Sequence Edits in a Nanobody Against Chloramphenicol Acetyltransferase

The target is chloramphenicol acetyltransferase from Bacteroidota, an enzyme that inactivates the antibiotic chloramphenicol. The binder is a nanobody of 120 residues. Both chains are numbered sequentially.

Target sequence: MIIPSKKELKKIDLNNYNRKEHYEFFKDFHEPFFGVAVEIDCTEAYQYCRLNHLSFYQFYTYQILKAVNEVKELRYRIIDHEIYDVGKLHVSATVLRTDKTFGFSRILYEDDFGSFSRGMKEEIEKVKNTEGLNLYADQYDVIHFSATPWLRFSSLSHSRHFKTGDSIPKVAVGKTLEENGRITFPVSIHVNHALVDGYHLSLVFEKLEQLLNTPAH

Starting nanobody sequence: EVQLVESGGGLVQPGGSLRLSCAASGFTLSEYVMAWFRQAPGKEREFVAESRDPDKANYGASVVGRFTMSRDDSKNTVYLQMNSLRAEDTAVYYCAALDLIWLPQALFYWGQGTLVTVSS

Folding the sequences together gives this model.
Amino acid sequence: MIIPSKKELKKIDLNNYNRKEHYEFFKDFHEPFFGVAVEIDCTEAYQYCRLNHLSFYQFYTYQILKAVNEVKELRYRIIDHEIYDVGKLHVSATVLRTDKTFGFSRILYEDDFGSFSRGMKEEIEKVKNTEGLNLYADQYDVIHFSATPWLRFSSLSHSRHFKTGDSIPKVAVGKTLEENGRITFPVSIHVNHALVDGYHLSLVFEKLEQLLNTPAH
Amino acid sequence: EVQLVESGGGLVQPGGSLRLSCAASGFTLSEYVMAWFRQAPGKEREFVAESRDPDKANYGASVVGRFTMSRDDSKNTVYLQMNSLRAEDTAVYYCAALDLIWLPQALFYWGQGTLVTVSS
């Protein structure tokens, strides 16, 4: 599985970057990440997956990844003090094994859900049959993804070391709730404020809700 | 401020041994998973070894049984003992630190690497 090196990524020219001043202001914060959690209506997607015998977990992972890929600021990364556009985003999710250890995964985004789902199943099975963390070299072209199906959160915070240089978006998904004929779940996204504003996150959440409410097309 | 500095690389004959060191500063080893990767010319970085605790390590299939990773938390240093070296072990060897957080996610800090050449 090929992971692009820094030399293959598109460097952003700071002289023509419309958020240069915002980047310079936030990049050296002790904690430059901020996050939001939003309740998302997934009624149509949930029912679509049930009727078509599809994994809801794999389906919403796909739709989240698709929504994130549509907002260019979510594809930006800080690497060695420069800003890069990493292009198409994939998923790095933790995979729980029977012995309760975790391994990391690299799940490729595909143009259609069928191909994505097959690749995701294969990678999960691979990780379950390995020992240790299943480490990939630095993956800049991913979002970090965690599902917490046992926890219905209204707010989430991540523990992290200060000044890590990290700029990879962190996505978490919580437990579904069915109420009054509607099914909702919380989706949290944490991002580096040097690269992303709340407006950009609002675009991601709007697209995600659109995708989940029109699951057939 | 996290820094990793590898040393101990060099030229060695097939069947020989080398010990690599990685001195860490700006963090405490006990808070991180430490790893070794290597990169041969024209190849992607290949996983070599990882260690979360001083008494346990996991290895890549190509090196298991020949390489041993260890760590000395009092010296903030990790080591890679490489035995029974082969020509295909020729690569730049990188020390890496992995920062695990609440929802485990991988972010590496990398050293600059040390060259190991296995040649007769």

The starting nanobody leans on the target mainly through CDR3. Its L103 rests against the target's S146, L156 and H158, its P104 and A106 meet the target's F104, and its D99 faces the target's H161. From CDR2, E50 hydrogen-bonds to the backbone of the target's L133, and V33 of CDR1 touches the same leucine. Framework residues F37, R45, F47 and W110 cover the target's stretch from L135 to D138. Structures and outcomes alike are computed, not measured: the effect of each edit is inferred from how a structure prediction model rates the interface. Each mutant is compared with the baseline, the best design so far.

1. The first mutant carries V33L in CDR1 and L103S in CDR3. Its predicted binding is weaker than that of the baseline, which stays unchanged. In the baseline, V33 touches the target's L133, and L103 lies among the target's S146, L156 and H158. The model places neither new side chain with confidence, so the contacts cannot settle the cause. Serine, small and polar, probably fills leucine's place poorly, but the edits are not separated.

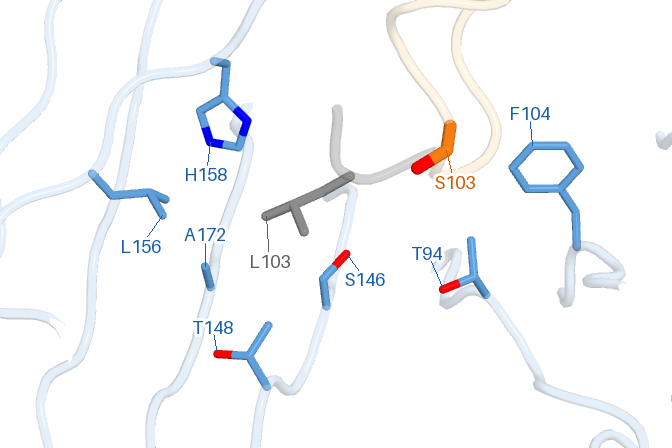
Close-up of L103S laid onto the earlier pose, with the old side chain gray, the new one orange and the target's residues, including S146, L156 and H158, blue. Throughout, dashed lines are the polar contacts of just the one model drawn; only those that persist from model to model count as bonds in the text.

2. The next mutant combines N58Y in CDR2 with D99Y in CDR3. The pair is predicted to strengthen binding by a large margin, and both edits join the baseline. N58 only comes near the target's E131 and G132, whereas Y58 rests firmly against them. Position 99 keeps its contact with the target's H161, now through an aromatic ring instead of a charged group. The larger tyrosines probably offer more contact surface, though the pose also shifts and the credit cannot be divided.

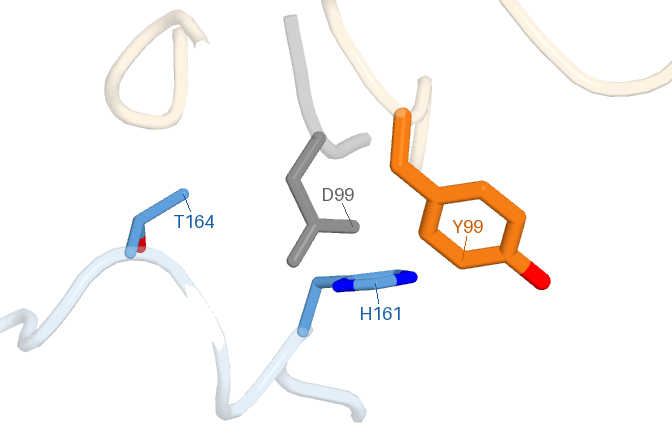
Close-up of D99Y beside the target's H161 and T164.

3. This mutant has one edit, I101T in CDR3. It is computed to be favorable, and T101 enters the baseline. Both the old isoleucine and the new threonine lie against the target's S159. Threonine's hydroxyl may suit that polar neighbor better. Nearby, the binder's W102 and L103 both gain contact with the target's L156, and P104 gains the target's T94.

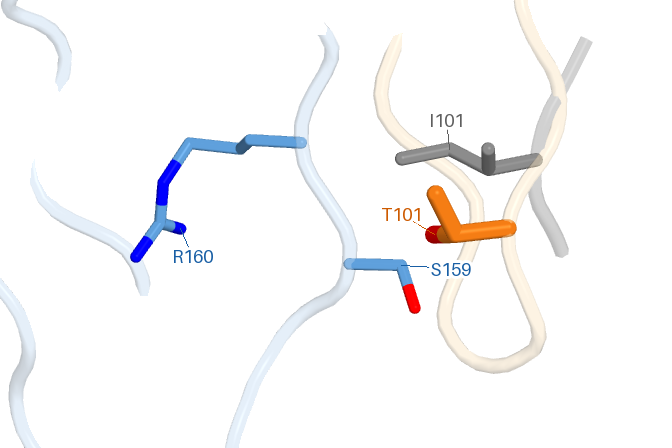
Close-up of I101T beside the target's S159 and R160.

4. Three CDR3 edits come together here: W102E, A106P and Y109W. Predicted binding is stronger, and all three are carried forward. W102 rests on the target's L151 and L156; E102 instead hydrogen-bonds to the target's H158 and S159, including the backbone of S159. P106 stays merely close to the target's D138 and H144, as A106 was. W109 trades the target's T164 for H161 and K163. Glutamate's charged, polar end probably suits the polar H158–S159 stretch, but the gain belongs to the trio.

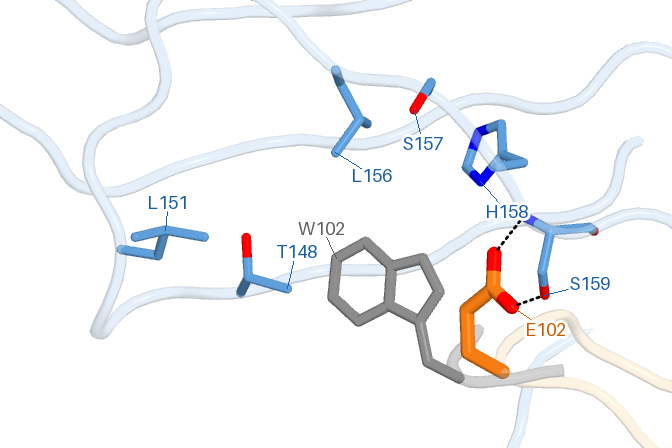
Close-up of W102E beside the target's H158, S159, L151 and L156.

5. This mutant joins E50W in CDR2 to L100K and L103Y in CDR3. Predicted binding is far weaker, and the baseline stands. E50 hydrogen-bonds to the backbone of the target's L133 and touches G132 and L135; L100 lies on the target's F104 and L133, and L103 on H158 and K170. None of the replacements is placed confidently. A charged lysine is probably unwelcome beside F104 and L133, but the three effects remain entangled.

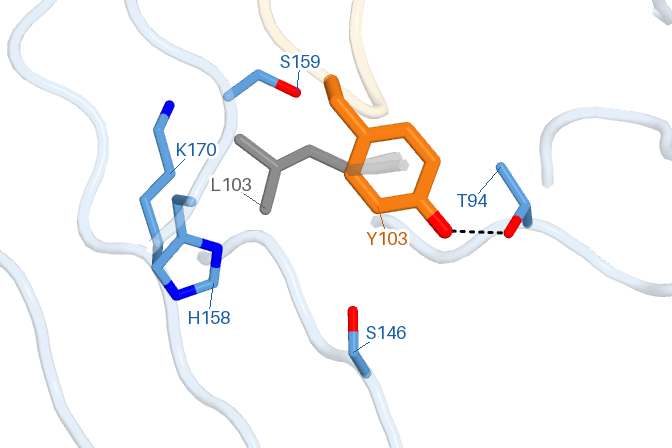
Close-up of L103Y beside the target's H158, K170 and S146.

6. Here L107N in CDR3 is tested alone. It is computed to be strongly unfavorable, so L107 is kept. The leucine sits against the target's D138, Y140 and I168, while N107 only comes near D166 and I168. Asparagine's polar side chain probably makes a poorer partner for the greasy part of this surface. New contacts from the binder's P104 to the target's T94 and from W109 to T164 do not make up for it.

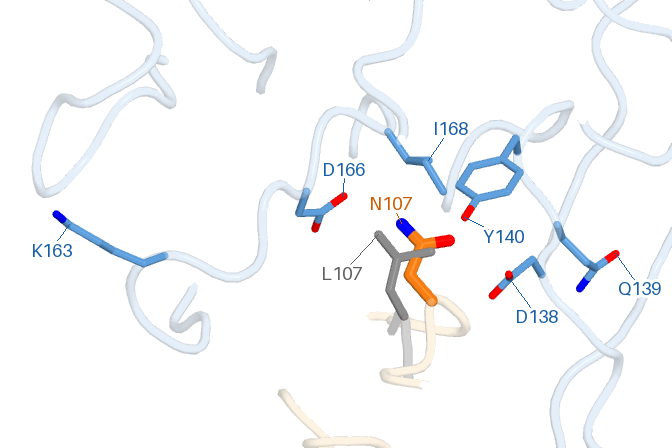
Close-up of L107N beside the target's D138, Y140, D166 and I168.

7. The edits are Y32N in CDR1 with L98K and Y99E in CDR3. Together they are predicted to weaken binding greatly, and the baseline is retained. Y32 both hydrogen-bonds to and lies against the target's H161; N32 has no steady contact. L98, close to the target's F104 and L135, gives way to a lysine that also finds no steady partner. E99 still touches H161. Asparagine is probably too small to replace tyrosine's ring, though no single edit can be blamed.

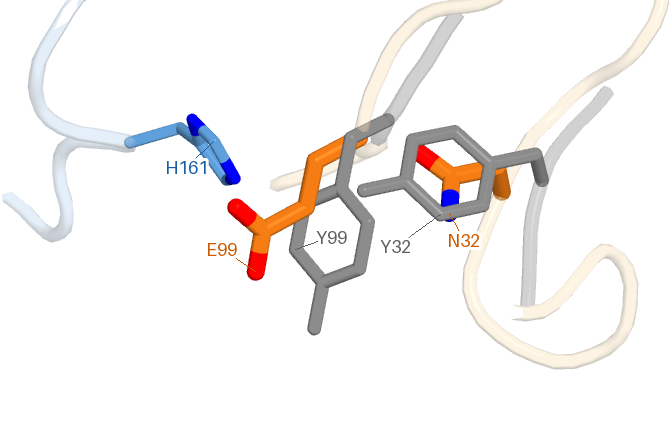
Close-up of Y99E and Y32N beside the target's H161.

8. This mutant pairs P104S with L107F, both in CDR3. Predicted binding is weaker, leaving the baseline as it was. P104 touches the target's S92, A93 and H144; S104 instead hydrogen-bonds to the backbone of S159. F107 moves from the target's D138, Y140 and I168 to T164 and D166, perhaps because its bulkier ring does not fit leucine's place. The binder's R45 gains a salt bridge with the target's D138, but L103 loses K170.

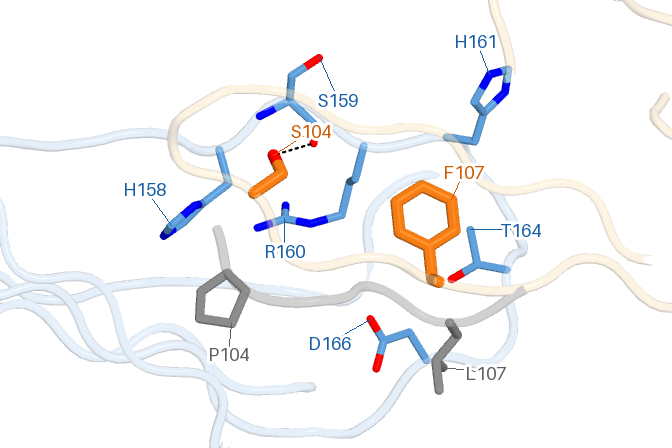
Close-up of P104S and L107F, the old binder laid onto the new pose, beside the target's S159, T164 and D166.

9. Three edits are made: A35T in CDR1, and F108R and W109D in CDR3. Predicted binding is far weaker, and none is kept. T35 remains close to the target's L135, just as A35 was. F108 rests on L135 while its backbone hydrogen-bonds to the target's D138 and K163; R108 loses all of this. D109 has no steady contact, whereas W109 covers H161 and K163. Replacing two large aromatics with charged side chains probably costs contact surface, but the shares are unknown.

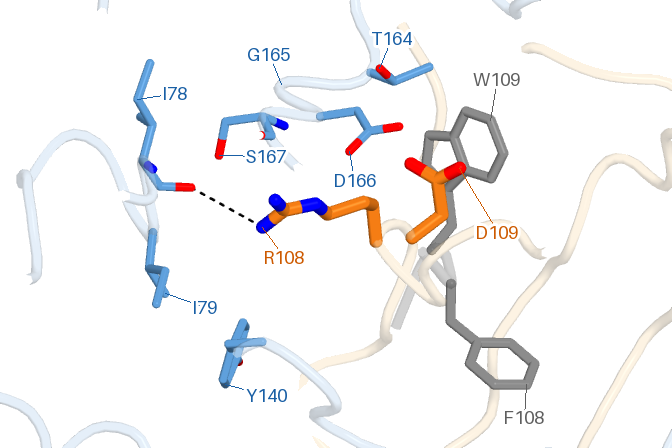
Close-up of F108R and W109D beside the target's T164, G165 and D166.

10. This mutant carries Y58W in CDR2 with Y99L and F108W in CDR3. The combination is computed to be strongly unfavorable, and the baseline remains. W58 keeps the target's E131 and G132, and L99 keeps H161. W108 still lies on the target's L135, but its side-chain bond to the backbone of Y136 replaces the backbone bonds of F108 to D138 and K163. Losing those two bonds may contribute; the contacts do not fully explain so large a drop.

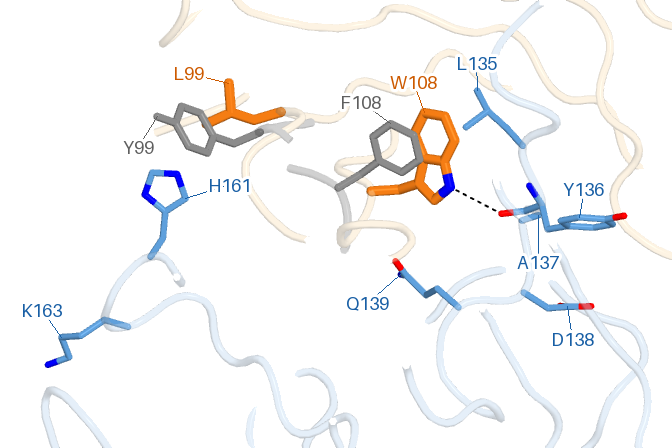
Close-up of F108W and Y99L beside the target's L135, Y136, D138, H161 and K163.

11. R52Q in CDR2 is the only edit here. Predicted binding is essentially unchanged, so the baseline keeps R52. The arginine merely comes near the target's F102, while Q52 rests on L133. Elsewhere, the binder's E50 loses G132 and W110 loses the target's I2. These small gains and losses may simply cancel.

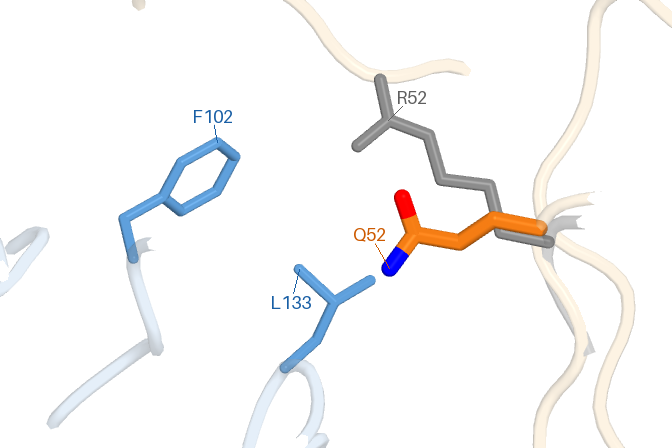
Close-up of R52Q beside the target's F102 and L133.

12. The edits are Y32S in CDR1 with P104N and W109Y in CDR3. Predicted binding is weaker, and the baseline is unchanged. S32 loses all steady contact with the target's H161, probably because serine is too small to stand in for tyrosine. N104 leaves S92, A93 and H144 for the target's F102. Y109 exchanges H161 and K163 for T164 and a hydrogen bond to the backbone of F162. The three contributions cannot be separated.

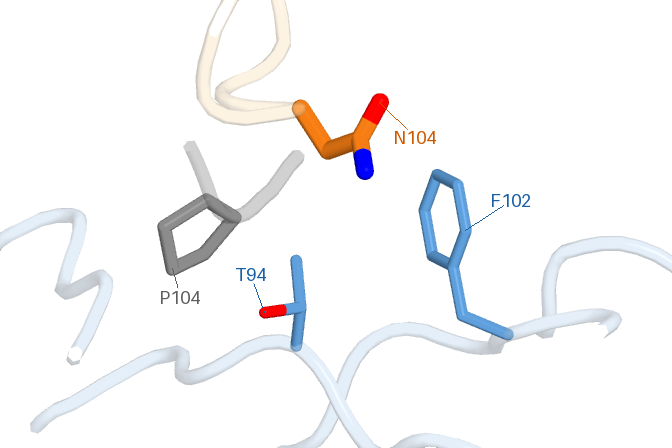
Close-up of P104N, the old binder laid onto the new pose, beside the target's T94 and F102.

13. This mutant joins Y58F in CDR2 to L107I in CDR3. The pair is predicted to weaken binding and is not adopted. F58 holds the same target residues as Y58, E131 and G132. I107 moves from the target's D138, Y140 and I168 to T164, possibly because its differently branched side chain fits less well. The binder's Y99 gains a hydrogen bond to S159, yet L103 loses K170.

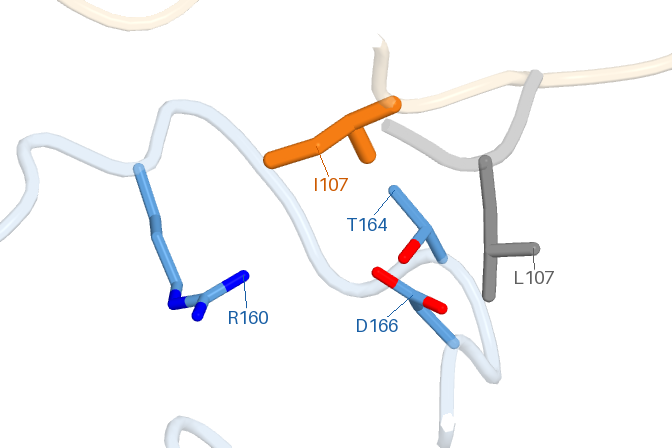
Close-up of L107I, the old binder laid onto the new pose, beside the target's T164, D166 and R160.

14. E102L in CDR3 is tried alone. It is computed to be unfavorable, and E102 stays. The glutamate's hydrogen bonds to the target's H158 and S159 vanish, and L102 finds no steady contact. Leucine cannot form such bonds through its side chain, which probably accounts for much of the loss.

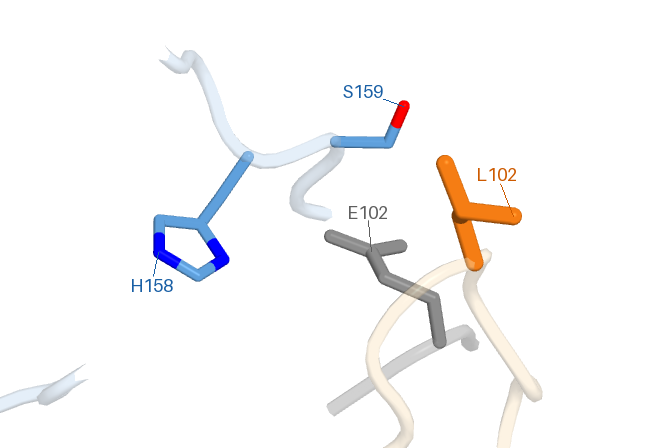
Close-up of E102L beside the target's H158 and S159.

15. Here R52H in CDR2 accompanies Y99E and Q105G in CDR3. Predicted binding is weaker, and the baseline persists. H52 rests on the target's L133, but E99 now only comes near H161. Q105 touches the target's F104, L135 and Y136, bonds through its side chain to the backbone of Y136, and through its own backbone to H144. G105 is left merely near F104 and H144. Glycine has no side chain to offer, a likely but unisolated part of the loss.

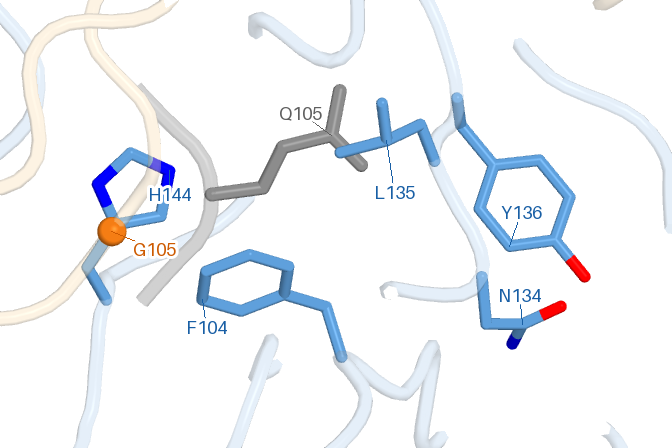
Close-up of Q105G beside the target's F104, L135, Y136 and H144.

16. The single edit is P104E in CDR3. Predicted binding is weaker, and P104 is retained. E104 exchanges the target's S92, A93 and H144 for F102, where a charged side chain is probably a poor match for an aromatic ring. The binder's Y32 also loses its hydrogen bond to H161, and Q105 its backbone bond to H144.

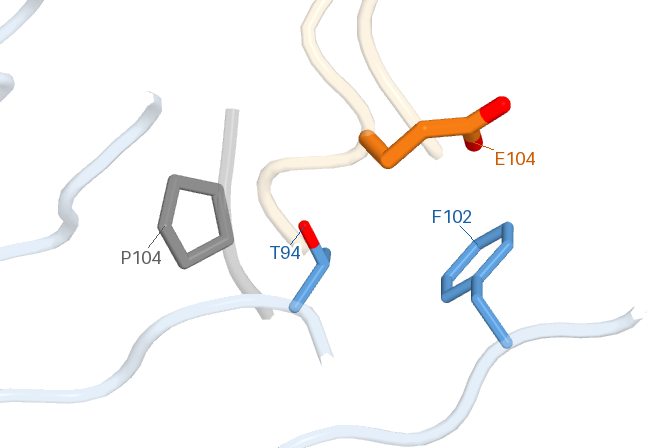
Close-up of P104E, the old binder laid onto the new pose, beside the target's T94 and F102.

17. This mutant combines Y58H in CDR2 with Q105G in CDR3. Predicted binding is far weaker, and neither edit is taken up. H58 still rests on the target's E131 and G132. G105 again gives up the packing and hydrogen bonds of Q105, and the missing side chain is the likelier source of harm, though the pair is not split. A new salt bridge from the binder's R45 to D138 does not compensate.

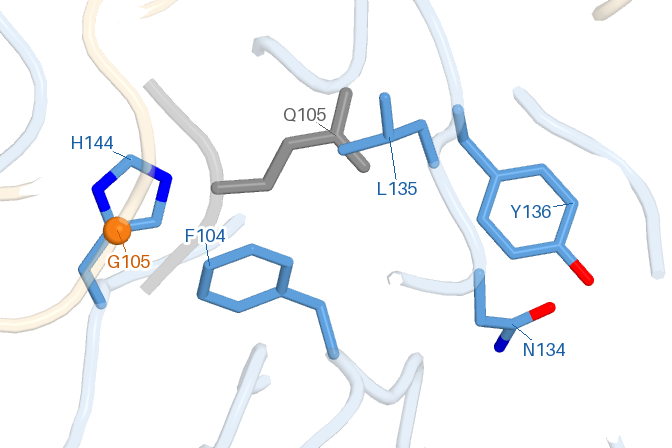
Close-up of Q105G beside the target's F104, L135, Y136 and H144.

The best design is therefore the baseline reached with the fourth mutant, carrying N58Y, D99Y, I101T, W102E, A106P and Y109W. Its predicted binding is far stronger than that of the starting nanobody.

Final nanobody sequence: EVQLVESGGGLVQPGGSLRLSCAASGFTLSEYVMAWFRQAPGKEREFVAESRDPDKAYYGASVVGRFTMSRDDSKNTVYLQMNSLRAEDTAVYYCAALYLTELPQPLFWWGQGTLVTVSS

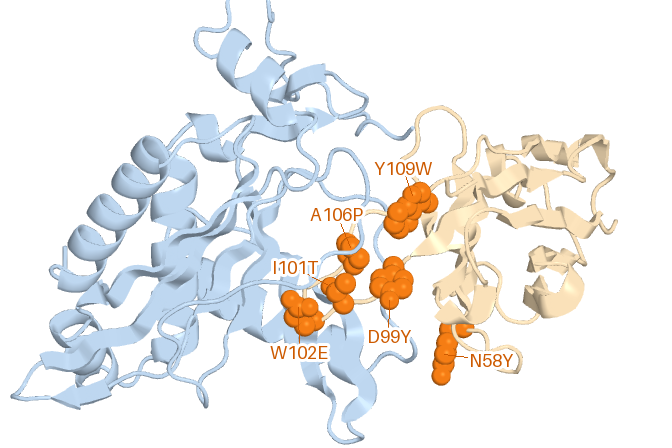
The whole final complex, with the target pale blue, the binder pale orange and the side chains that differ from the start shown as orange spheres.

For this target, the predictions favor a CDR3 whose side chains match a mixed surface. The clearest lessons come from single edits. Position 107 wants leucine against the target's D138, Y140 and I168: asparagine alone is costly, and phenylalanine and isoleucine also fail in company. Position 102 wants an acidic, hydrogen-bonding side chain facing H158 and S159, not leucine. Position 104 favors compact proline over glutamate, and position 101 favors threonine over isoleucine. Position 52 tolerates glutamine.

Other lessons are less certain because edits came together. Tyrosines at 32 and 99 appear to suit the target's H161, glutamine at 105 seems better than glycine, and aromatics at 108 and 109 look preferable to charged replacements. At 58, a large side chain reaches E131 and G132, but which one is best remains open. A salt bridge from the binder's R45 to D138 appears in several weaker mutants, so one added contact should not be taken as a sign of stronger predicted binding.